The surface this antibody fragment covers is mostly helical: a strip of greasy side chains bordered by charged ones, with a loop at one edge. It belongs to a DUF211 domain-containing protein from Thermoprotei. Every structure here is modelled, and every effect on binding comes from a calculation rather than an experiment.

The target sequence: MIKRLVLDVLIPIKGPSIVDIAENLSRVKGVNAVNITVKEVDVETQNIIVVIEGENIDFGETRVLIEELGGVIHSVDQVVAGKKIVEVPREIYEEL

The starting heavy and light variable domains: VH: QVQLVQSGSEVKKPGASVTVSCKASGYTSTEYLIHWVRQAPGQGLEWIGWIFINNGNTNYGQKFEDRVSMTRETSISTAYMELRSLRSDDTAVYYCLTIQFEGLIRPSYWGQGTLVTVSS VL: DIQMTQSPSTLSASVGDRVTITCRASQTIDYQLAWYQQKPGKAPNILIYKASNLQNGVPARFSGGGSGTEFTLTISGLQPDDFATYYCQQSRLLLLTFGQGTKVEIK

A model of the two together, with the target as the first chain:
């Protein structure tokens, strides 16, 4: 069971707003929360970080919805699965 | 290449339910959405909701949330929309449709429509 | 939510006329607007996407313009096949929203 996805997503500058993307994704069954942060902006596109938390997040559905909104998943930066969320402290990340 | 074929017209009485089917061909996977819209006689297009075919997850318009159920049978590539507690203002042509991804957000393929008539 | 308002609701015109249909969005949708043509008893067919791009197979007499909140569909040299109902649709959000339609009738 996927409880968190952290996605690096590319959207056109003339595409939908991050507010609209968050609203659409928050309506998905199994999604409890959505956070979108702009990472980078260039001339034609923005890179956004999309964090989705919930109980049973479907990656295929998430991908298709992002694509229908005009975005492209560049990478999947984090996946948290299982019965609970396990956070990685910054100190422990260096040992990994 | 995607094609959507809907079930035939229906005549129903107030208080009844109707189920419209939508068979999809031309897809190579189950990872797609089917949207449902309707059009009352002489009126515009009204969005009802969508279903993600792979997992069956749905998103309904607020107006329909209490009366609509969308399901699917992936083995025969068919989506279903049930509308319950019918009333006369539910008389409409019901369409299924899908969106082709080409950097666009637009309905690309439409079913032929299913007329549902609700009358005493 | 994004509401789409078309004008006029009905338009009477003759073959050869230039007609213009207007669509207004309740908030900016940049260029994310599509135009559809619907004939009686048929599903809508797309004409224009991203405000001004003609779909393959659509005659050049159709053109789209505008951005932000104000959009137009223009038919230059109306033909008998063009008497139909036209809808705009915002293409920015998955909660599909259509204008109420504009019927183009023979004068």
């Amino acid at each position: 069971m996927i409880k968190r996805l952290v996605l690096d997503v590319l959207i056109p500058i003339k595409g939908p707003s991050i507010v609209d993307i968050a609203e659409n994704l928050s309506r998905v069954k199994g999604v409890n929360a959505v956070n979108i942060t702009v990472k980078e902006v260039d001339v034609e596109t923005q890179n956004i970080i999309v964090v989705i938390e919930g109980e049973n997040i479907d990656f295929g559905e998430t991908r298709v919805l992002i694509e229908e909104l005009g975005g492209v998943i560049h990478s999947v930066d984090q996946v948290v699965a299982g019965k609970k969320i396990v956070e990685v402290p910054r100190e422990i990340y260096e040992e990994l | 290449q995607v094609q959507l074929v809907q079930s035939g017209s229906e005549v129903k009485k107030p208080g009844a339910s109707v189920t419209v089917s939508c068979k999809a061909s031309g897809y190579t996977s189950t990872e797609y959405l089917i949207h449902w819209v309707r059009q009352a006689p002489g009126q515009g297009l009204e969005w009802i909701g969508w279903i993600f075919i792979n997992n069956g997850n749905t998103n309904y318009g607020q107006k329909f949330e209490d009366r609509v159920s969308m399901t699917r049978e992936t083995s025969i590539s068919t989506a279903y929309m049930e509308l319950r507690s019918l009333r006369s203002d539910d008389t409409a042509v019901y369409y299924c449709l899908t969106i082709q991804f080409e950097g666009l957000i637009r309905p690309s393929y439409w079913g032929q429509g299913t007329l549902v008539t609700v009358s005493s | 939510d994004i509401q789409m308002t078309q004008s006029p609701s009905t338009l009477s015109a003759s073959v050869g006329d230039r007609v213009t249909i207007t669509c207004r969005a309740s908030q900016t949708i940049d260029y994310q607007l599509a135009w559809y043509q619907q004939k009686p008893g048929k599903a809508p067919n797309i004409l224009i996407y991203k405000a001004s791009n003609l779909q393959n197979g659509v005659p050049a007499r159709f053109s789209g313009g505008g951005s932000g909140t104000e959009f137009t569909l223009t038919i230059s040299g109306l033909q008998p096949d063009d008497f139909a109902t036209y809808y705009c649709q915002q293409s920015r959000l998955l909660l599909l929203t259509f204008g109420q339609g504009t019927k183009v009738e023979i004068k």

Numbering runs sequentially along each chain, not by an antibody scheme. Binder residues are labelled heavy-chain or light-chain, and all others belong to the target.

In the starting model, heavy-chain Leu33, Trp50 and Phe52 cover the helix around Val64 and Leu65, while light-chain Leu94 rests on Leu65 and Leu69. Polar contacts line the rim, including hydrogen bonds from heavy-chain Asn55 and Asn57 to Glu61. Each variant is built on, and compared with, the best design so far, called the parent sequence.

We begin with light-chain Arg92Ser, which removes an arginine that forms a salt bridge with Asp20. The mutation appears to have essentially no effect on predicted binding, and the parent sequence stays. The serine only grazes Pro16 and Leu69, while light-chain Asp30 comes up against Lys14. The salt bridge may be worth little, as exposed ones often are, or the new contact may make up for it.

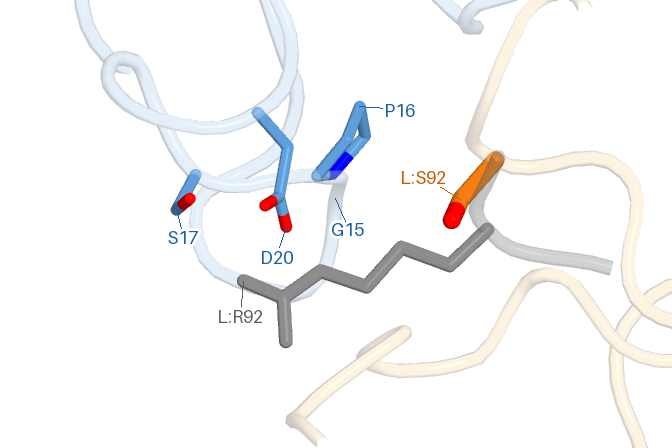
Light-chain Arg92Ser near Gly15, Pro16, Ser17 and Asp20, with the old side chain in gray, the new one in orange and target residues in blue. Each close-up shows one of several predicted models, with close polar atoms joined by dashes; the discussion ignores those that don't recur across predictions.

Heavy-chain Asn54Thr changes a CDR-H2 residue that just brushes Asp58. The computed call is unfavorable. The model cannot settle on how this variant docks, so there are no new contacts to read. Threonine branches close to the backbone and may suit this loop's shape less well than asparagine.

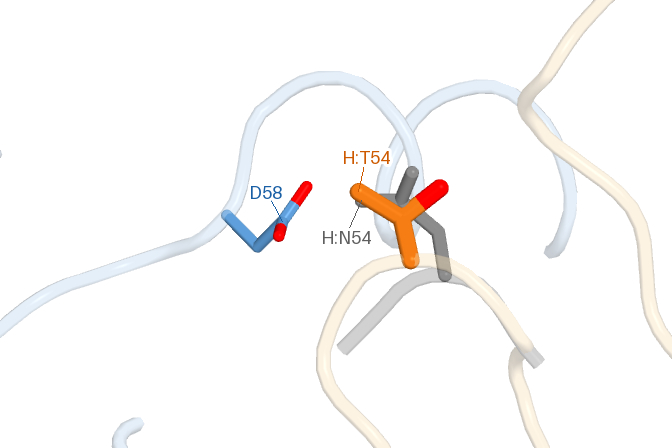
Heavy-chain Asn54Thr beside Asp58.

The next variant combines heavy-chain Glu31His with light-chain Asp30Ser/Arg92Leu. The glutamate pairs with Arg63 and the arginine with Asp20, while the aspartate has no steady partner. Due to these mutations, the predicted interaction is badly undermined, and no reliable docking emerges. Giving up both salt bridges is a plausible cause, but the blame cannot be divided among the mutations.

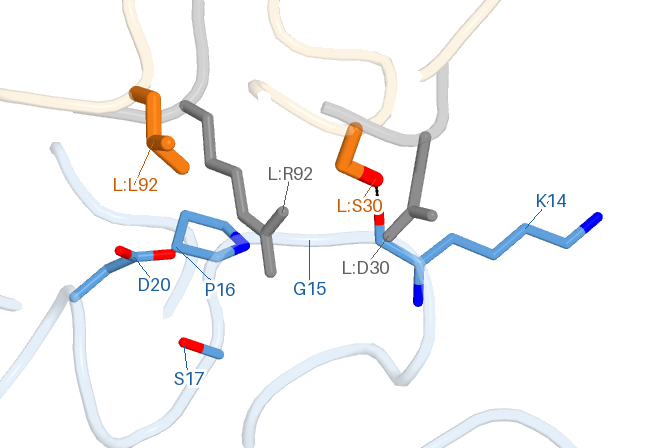
Light-chain Arg92Leu/Asp30Ser near Lys14, Gly15, Pro16, Ser17 and Asp20.

Light-chain Ile29Asn replaces a CDR-L1 residue that makes no lasting contact with the target. The variant is predicted to be less able to bind, and its placement is uncertain. A hydrophobic residue here commonly anchors the loop to the body of its domain, so asparagine may loosen it.

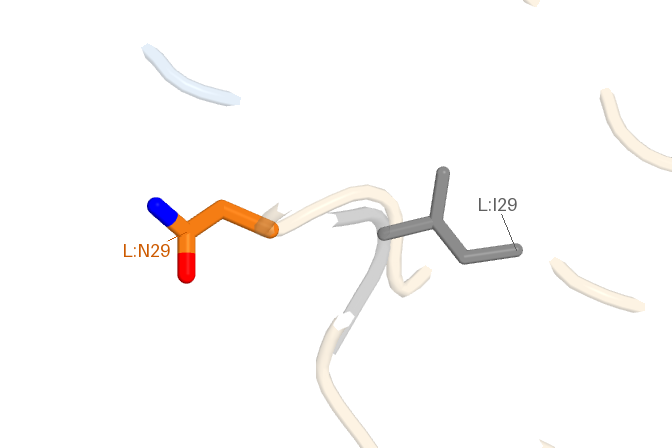
Light-chain Ile29Asn, with no target residue close enough to draw.

Heavy-chain His35Tyr/Trp50Asn/Phe101Tyr alters several rings at once. The tryptophan lies against Leu65, while the histidine and phenylalanine lightly touch Glu68 and Glu67, respectively. Predicted binding goes down sharply, and the model finds no convincing complex. Stripping the large ring from Leu65 could be costly, though either tyrosine could also be responsible.

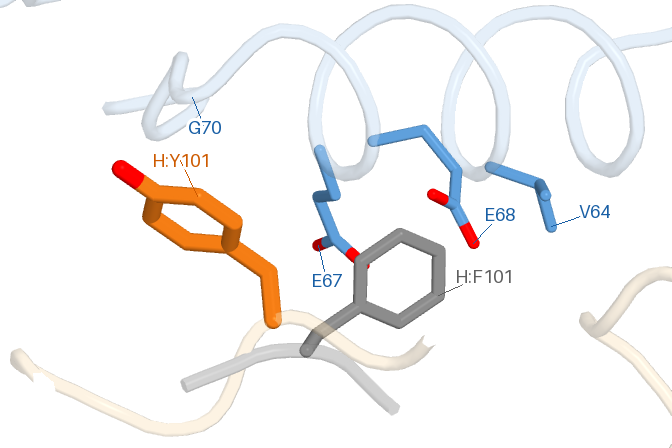
Heavy-chain Phe101Tyr near Val64, Glu67, Glu68 and Gly70.

Heavy-chain Phe52Leu swaps out the ring lying across Gly60, Glu61 and Val64. By the calculation, this is likely a major setback, with no dependable docking to inspect. Glycine leaves a shallow spot on a helix, and a flat ring probably covers it better than a shorter, branched side chain can.

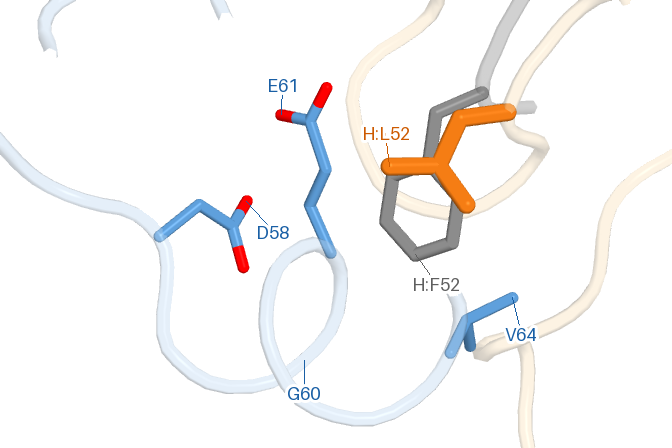
Heavy-chain Phe52Leu near Asp58, Gly60, Glu61 and Val64.

Heavy-chain Leu104Phe arrives together with light-chain Asp30Asn/Ser91His. None of the original residues holds a steady contact with the target. The combination appears to improve predicted binding and becomes the parent sequence.

The phenylalanine reaches Leu10, Pro12 and Val72, a hydrophobic patch on the strands beside the helix. The asparagine skims Gly15 and Ser17, the histidine skims Glu68, and light-chain Gln32 gains a hydrogen bond to the backbone of Leu69. Covering the patch is an attractive explanation, but this variant alone cannot assign the credit.

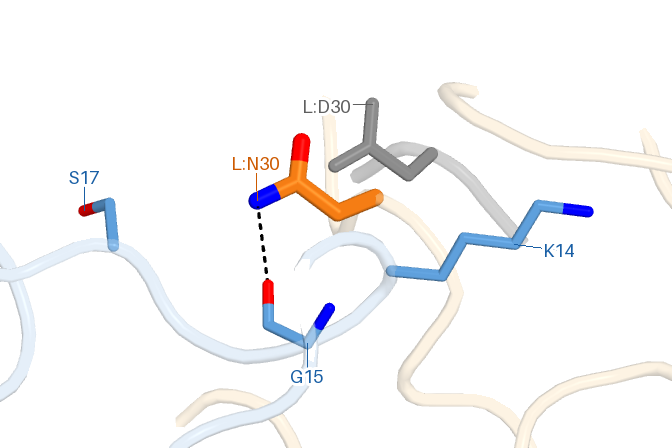
Light-chain Asp30Asn near Lys14, Gly15 and Ser17.

Heavy-chain Ser108Asp sits at the base of CDR-H3, where the serine stays clear of the target. The computed call is favorable, and the mutation is carried forward. The aspartate has no steady target contact either, but heavy-chain Phe104 now also meets Ile11. The effect is presumably indirect, perhaps through how the loop is held.

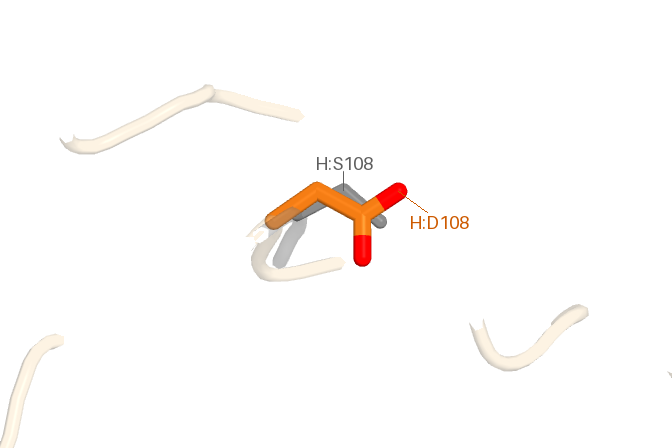
Heavy-chain Ser108Asp, with no target residue within drawing range.

Heavy-chain Asn54Gly returns to the asparagine that brushes Asp58, this time removing the side chain. The predicted interaction is strongly reinforced, and the mutation joins the parent sequence. Glycine makes no steady contact, so the contacts do not explain the gain. A tight turn would fit both results here: glycine readily adopts unusual backbone angles, asparagine tolerates them, and threonine resists them.

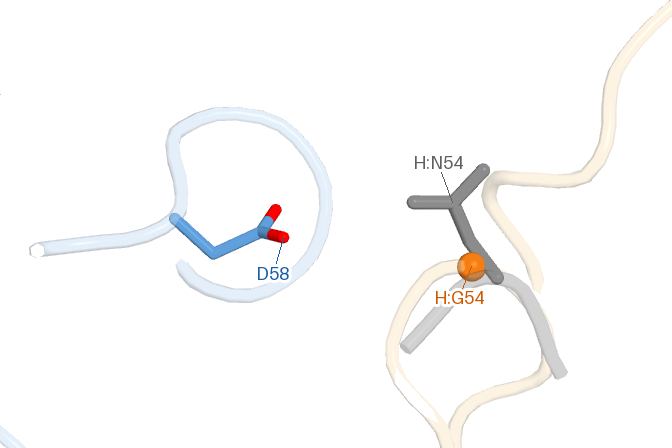
Heavy-chain Asn54Gly beside Asp58.

Heavy-chain Phe104Tyr adds a hydroxyl to the ring now nestled against Leu10, Ile11, Pro12, Gly71 and Val72. The model leaves this variant far less able to bind. Of those partners, tyrosine keeps only Val72. New contacts elsewhere, including a salt bridge from light-chain Arg92 to Glu23, do not compensate. The patch probably offers the hydroxyl neither room nor a polar partner.

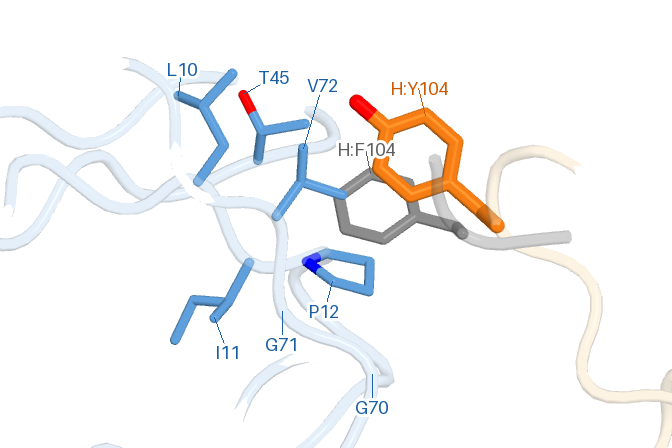
Heavy-chain Phe104Tyr near Leu10, Ile11, Pro12, Thr45, Gly70, Gly71 and Val72.

Light-chain Leu94Asn puts a polar group in place of a leucine that sits against Asn24, Leu65 and Leu69. Predicted binding goes down. The asparagine still touches both target leucines and makes hydrogen bonds to Asn24, Glu68 and the backbone of Leu65. Nearby contacts are reshuffled, with heavy-chain Leu33 losing Leu65 and Glu68. Burying an amide means stripping away its water, and the new bonds may not repay that cost.

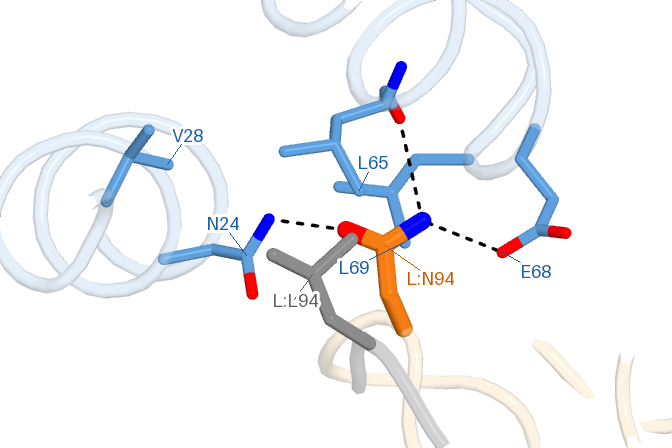
Light-chain Leu94Asn among Asn24, Val28, Leu65, Glu68 and Leu69.

Heavy-chain Phe104Leu restores the starting residue in place of the ring on the strand patch, leaving the other adopted mutations intact. Going by the model, it is likely a large setback. The leucine has no steady hold on the target, and light-chain Tyr31 loses Gly15. This variant isolates the phenylalanine's value in the current design: leucine is also hydrophobic, but seems to lack the reach and flat face the patch calls for.

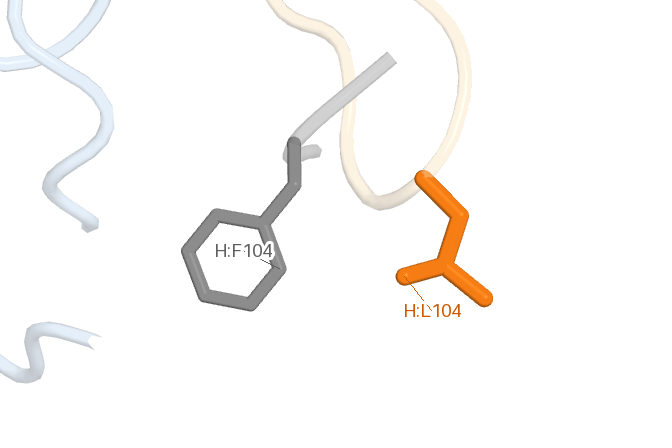
Heavy-chain Phe104Leu, with the old binder laid onto the new pose and no target residue close enough to draw.

Heavy-chain Gly103Asn adds a side chain one position earlier, where glycine makes only glancing contact with Val72. It appears to impair predicted binding severely. The asparagine finds no steady partner, heavy-chain Phe104 loses Ile11 and Gly71, and light-chain Tyr31 loses Gly15. Glycine probably gives the loop the bend or clearance it needs to seat the neighboring ring.

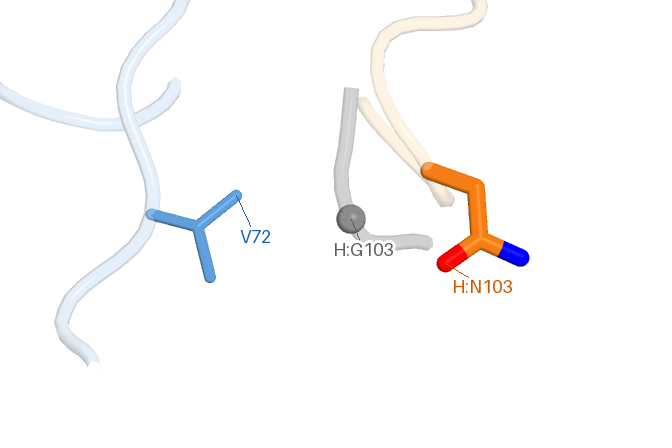
Heavy-chain Gly103Asn beside Val72.

Heavy-chain Leu33Phe enlarges a central residue that contacts Val64, Leu65 and Glu68. The computed call is strongly unfavorable. The ring keeps those partners and adds Glu61, but its neighbors give ground: heavy-chain His35 loses a hydrogen bond to Glu68, heavy-chain Trp50 loses Leu65, and heavy-chain Glu31 loses Gly60. Leucine seems to fill this space already, so extra bulk may wedge the surfaces apart.

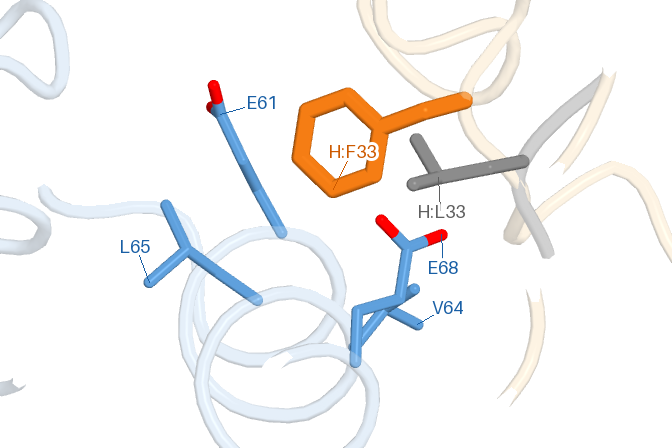
Heavy-chain Leu33Phe against Glu61, Val64, Leu65 and Glu68.

Light-chain Leu94Ser tries a small polar residue in place of the leucine on Asn24, Leu65 and Leu69. With this mutation, the predicted interaction is undermined. Serine hydrogen-bonds to Asn24 but gives up both target leucines, and heavy-chain Leu33 again loses Leu65. Together with the asparagine result, this suggests that hydrophobic cover matters more here than hydrogen bonding.

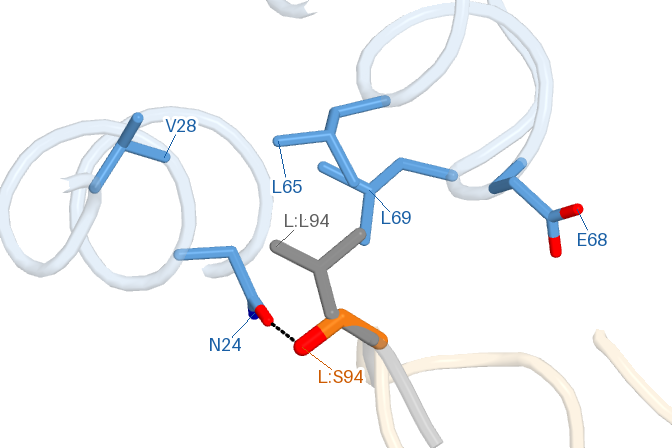
Light-chain Leu94Ser near Asn24, Val28, Leu65, Glu68 and Leu69.

The best design overall carries heavy-chain Asn54Gly/Leu104Phe/Ser108Asp and light-chain Asp30Asn/Ser91His. Its interface is modelled with confidence, and it is predicted to bind far better than the starting design.

Its sequences: VH: QVQLVQSGSEVKKPGASVTVSCKASGYTSTEYLIHWVRQAPGQGLEWIGWIFIGNGNTNYGQKFEDRVSMTRETSISTAYMELRSLRSDDTAVYYCLTIQFEGFIRPDYWGQGTLVTVSS VL: DIQMTQSPSTLSASVGDRVTITCRASQTINYQLAWYQQKPGKAPNILIYKASNLQNGVPARFSGGGSGTEFTLTISGLQPDDFATYYCQQHRLLLLTFGQGTKVEIK

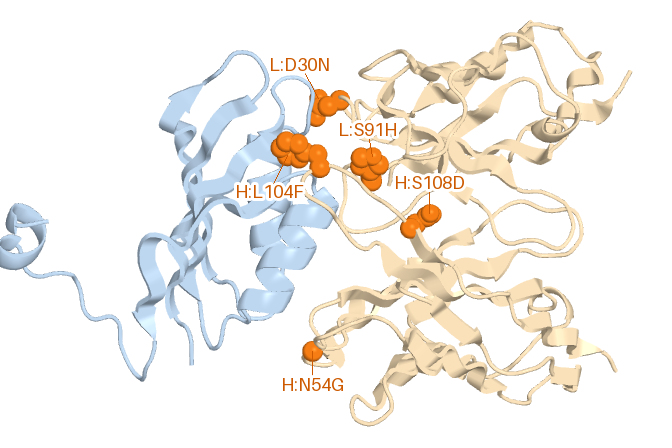
The final complex, with the target in pale blue, the binder in pale orange and side chains that differ from the start as orange spheres.

For this target, the predictions favor well-fitted hydrophobic cover in two places. The helix around Val64, Leu65 and Leu69 is best served by an aromatic ring at heavy-chain 52 and leucines at heavy-chain 33 and light-chain 94, alongside heavy-chain Trp50, which was never changed alone. The strand patch around Leu10, Pro12 and Val72 favors phenylalanine at heavy-chain 104. Behind these contacts, the models prefer glycine at heavy-chain 54 and 103, aspartate at heavy-chain 108 and isoleucine at light-chain 29, probably because they shape the loops.

Polar partners complete the modelled interface: heavy-chain Glu31 with Arg63, heavy-chain His35 with Glu68, heavy-chain Asn55 with Asp58 and Glu61, heavy-chain Asn57 with Glu61, light-chain Gln32 with the Leu69 backbone, and light-chain Asn30 and Arg92 with Asp20. Only the arginine was tested alone, and it looked dispensable in the starting design.

The predictions argue against polar replacements on either hydrophobic patch, leucine in place of the rings at heavy-chain 52 and 104, extra bulk at heavy-chain 33, and threonine at heavy-chain 54. An added contact is a poor guide by itself when it displaces the ones around it.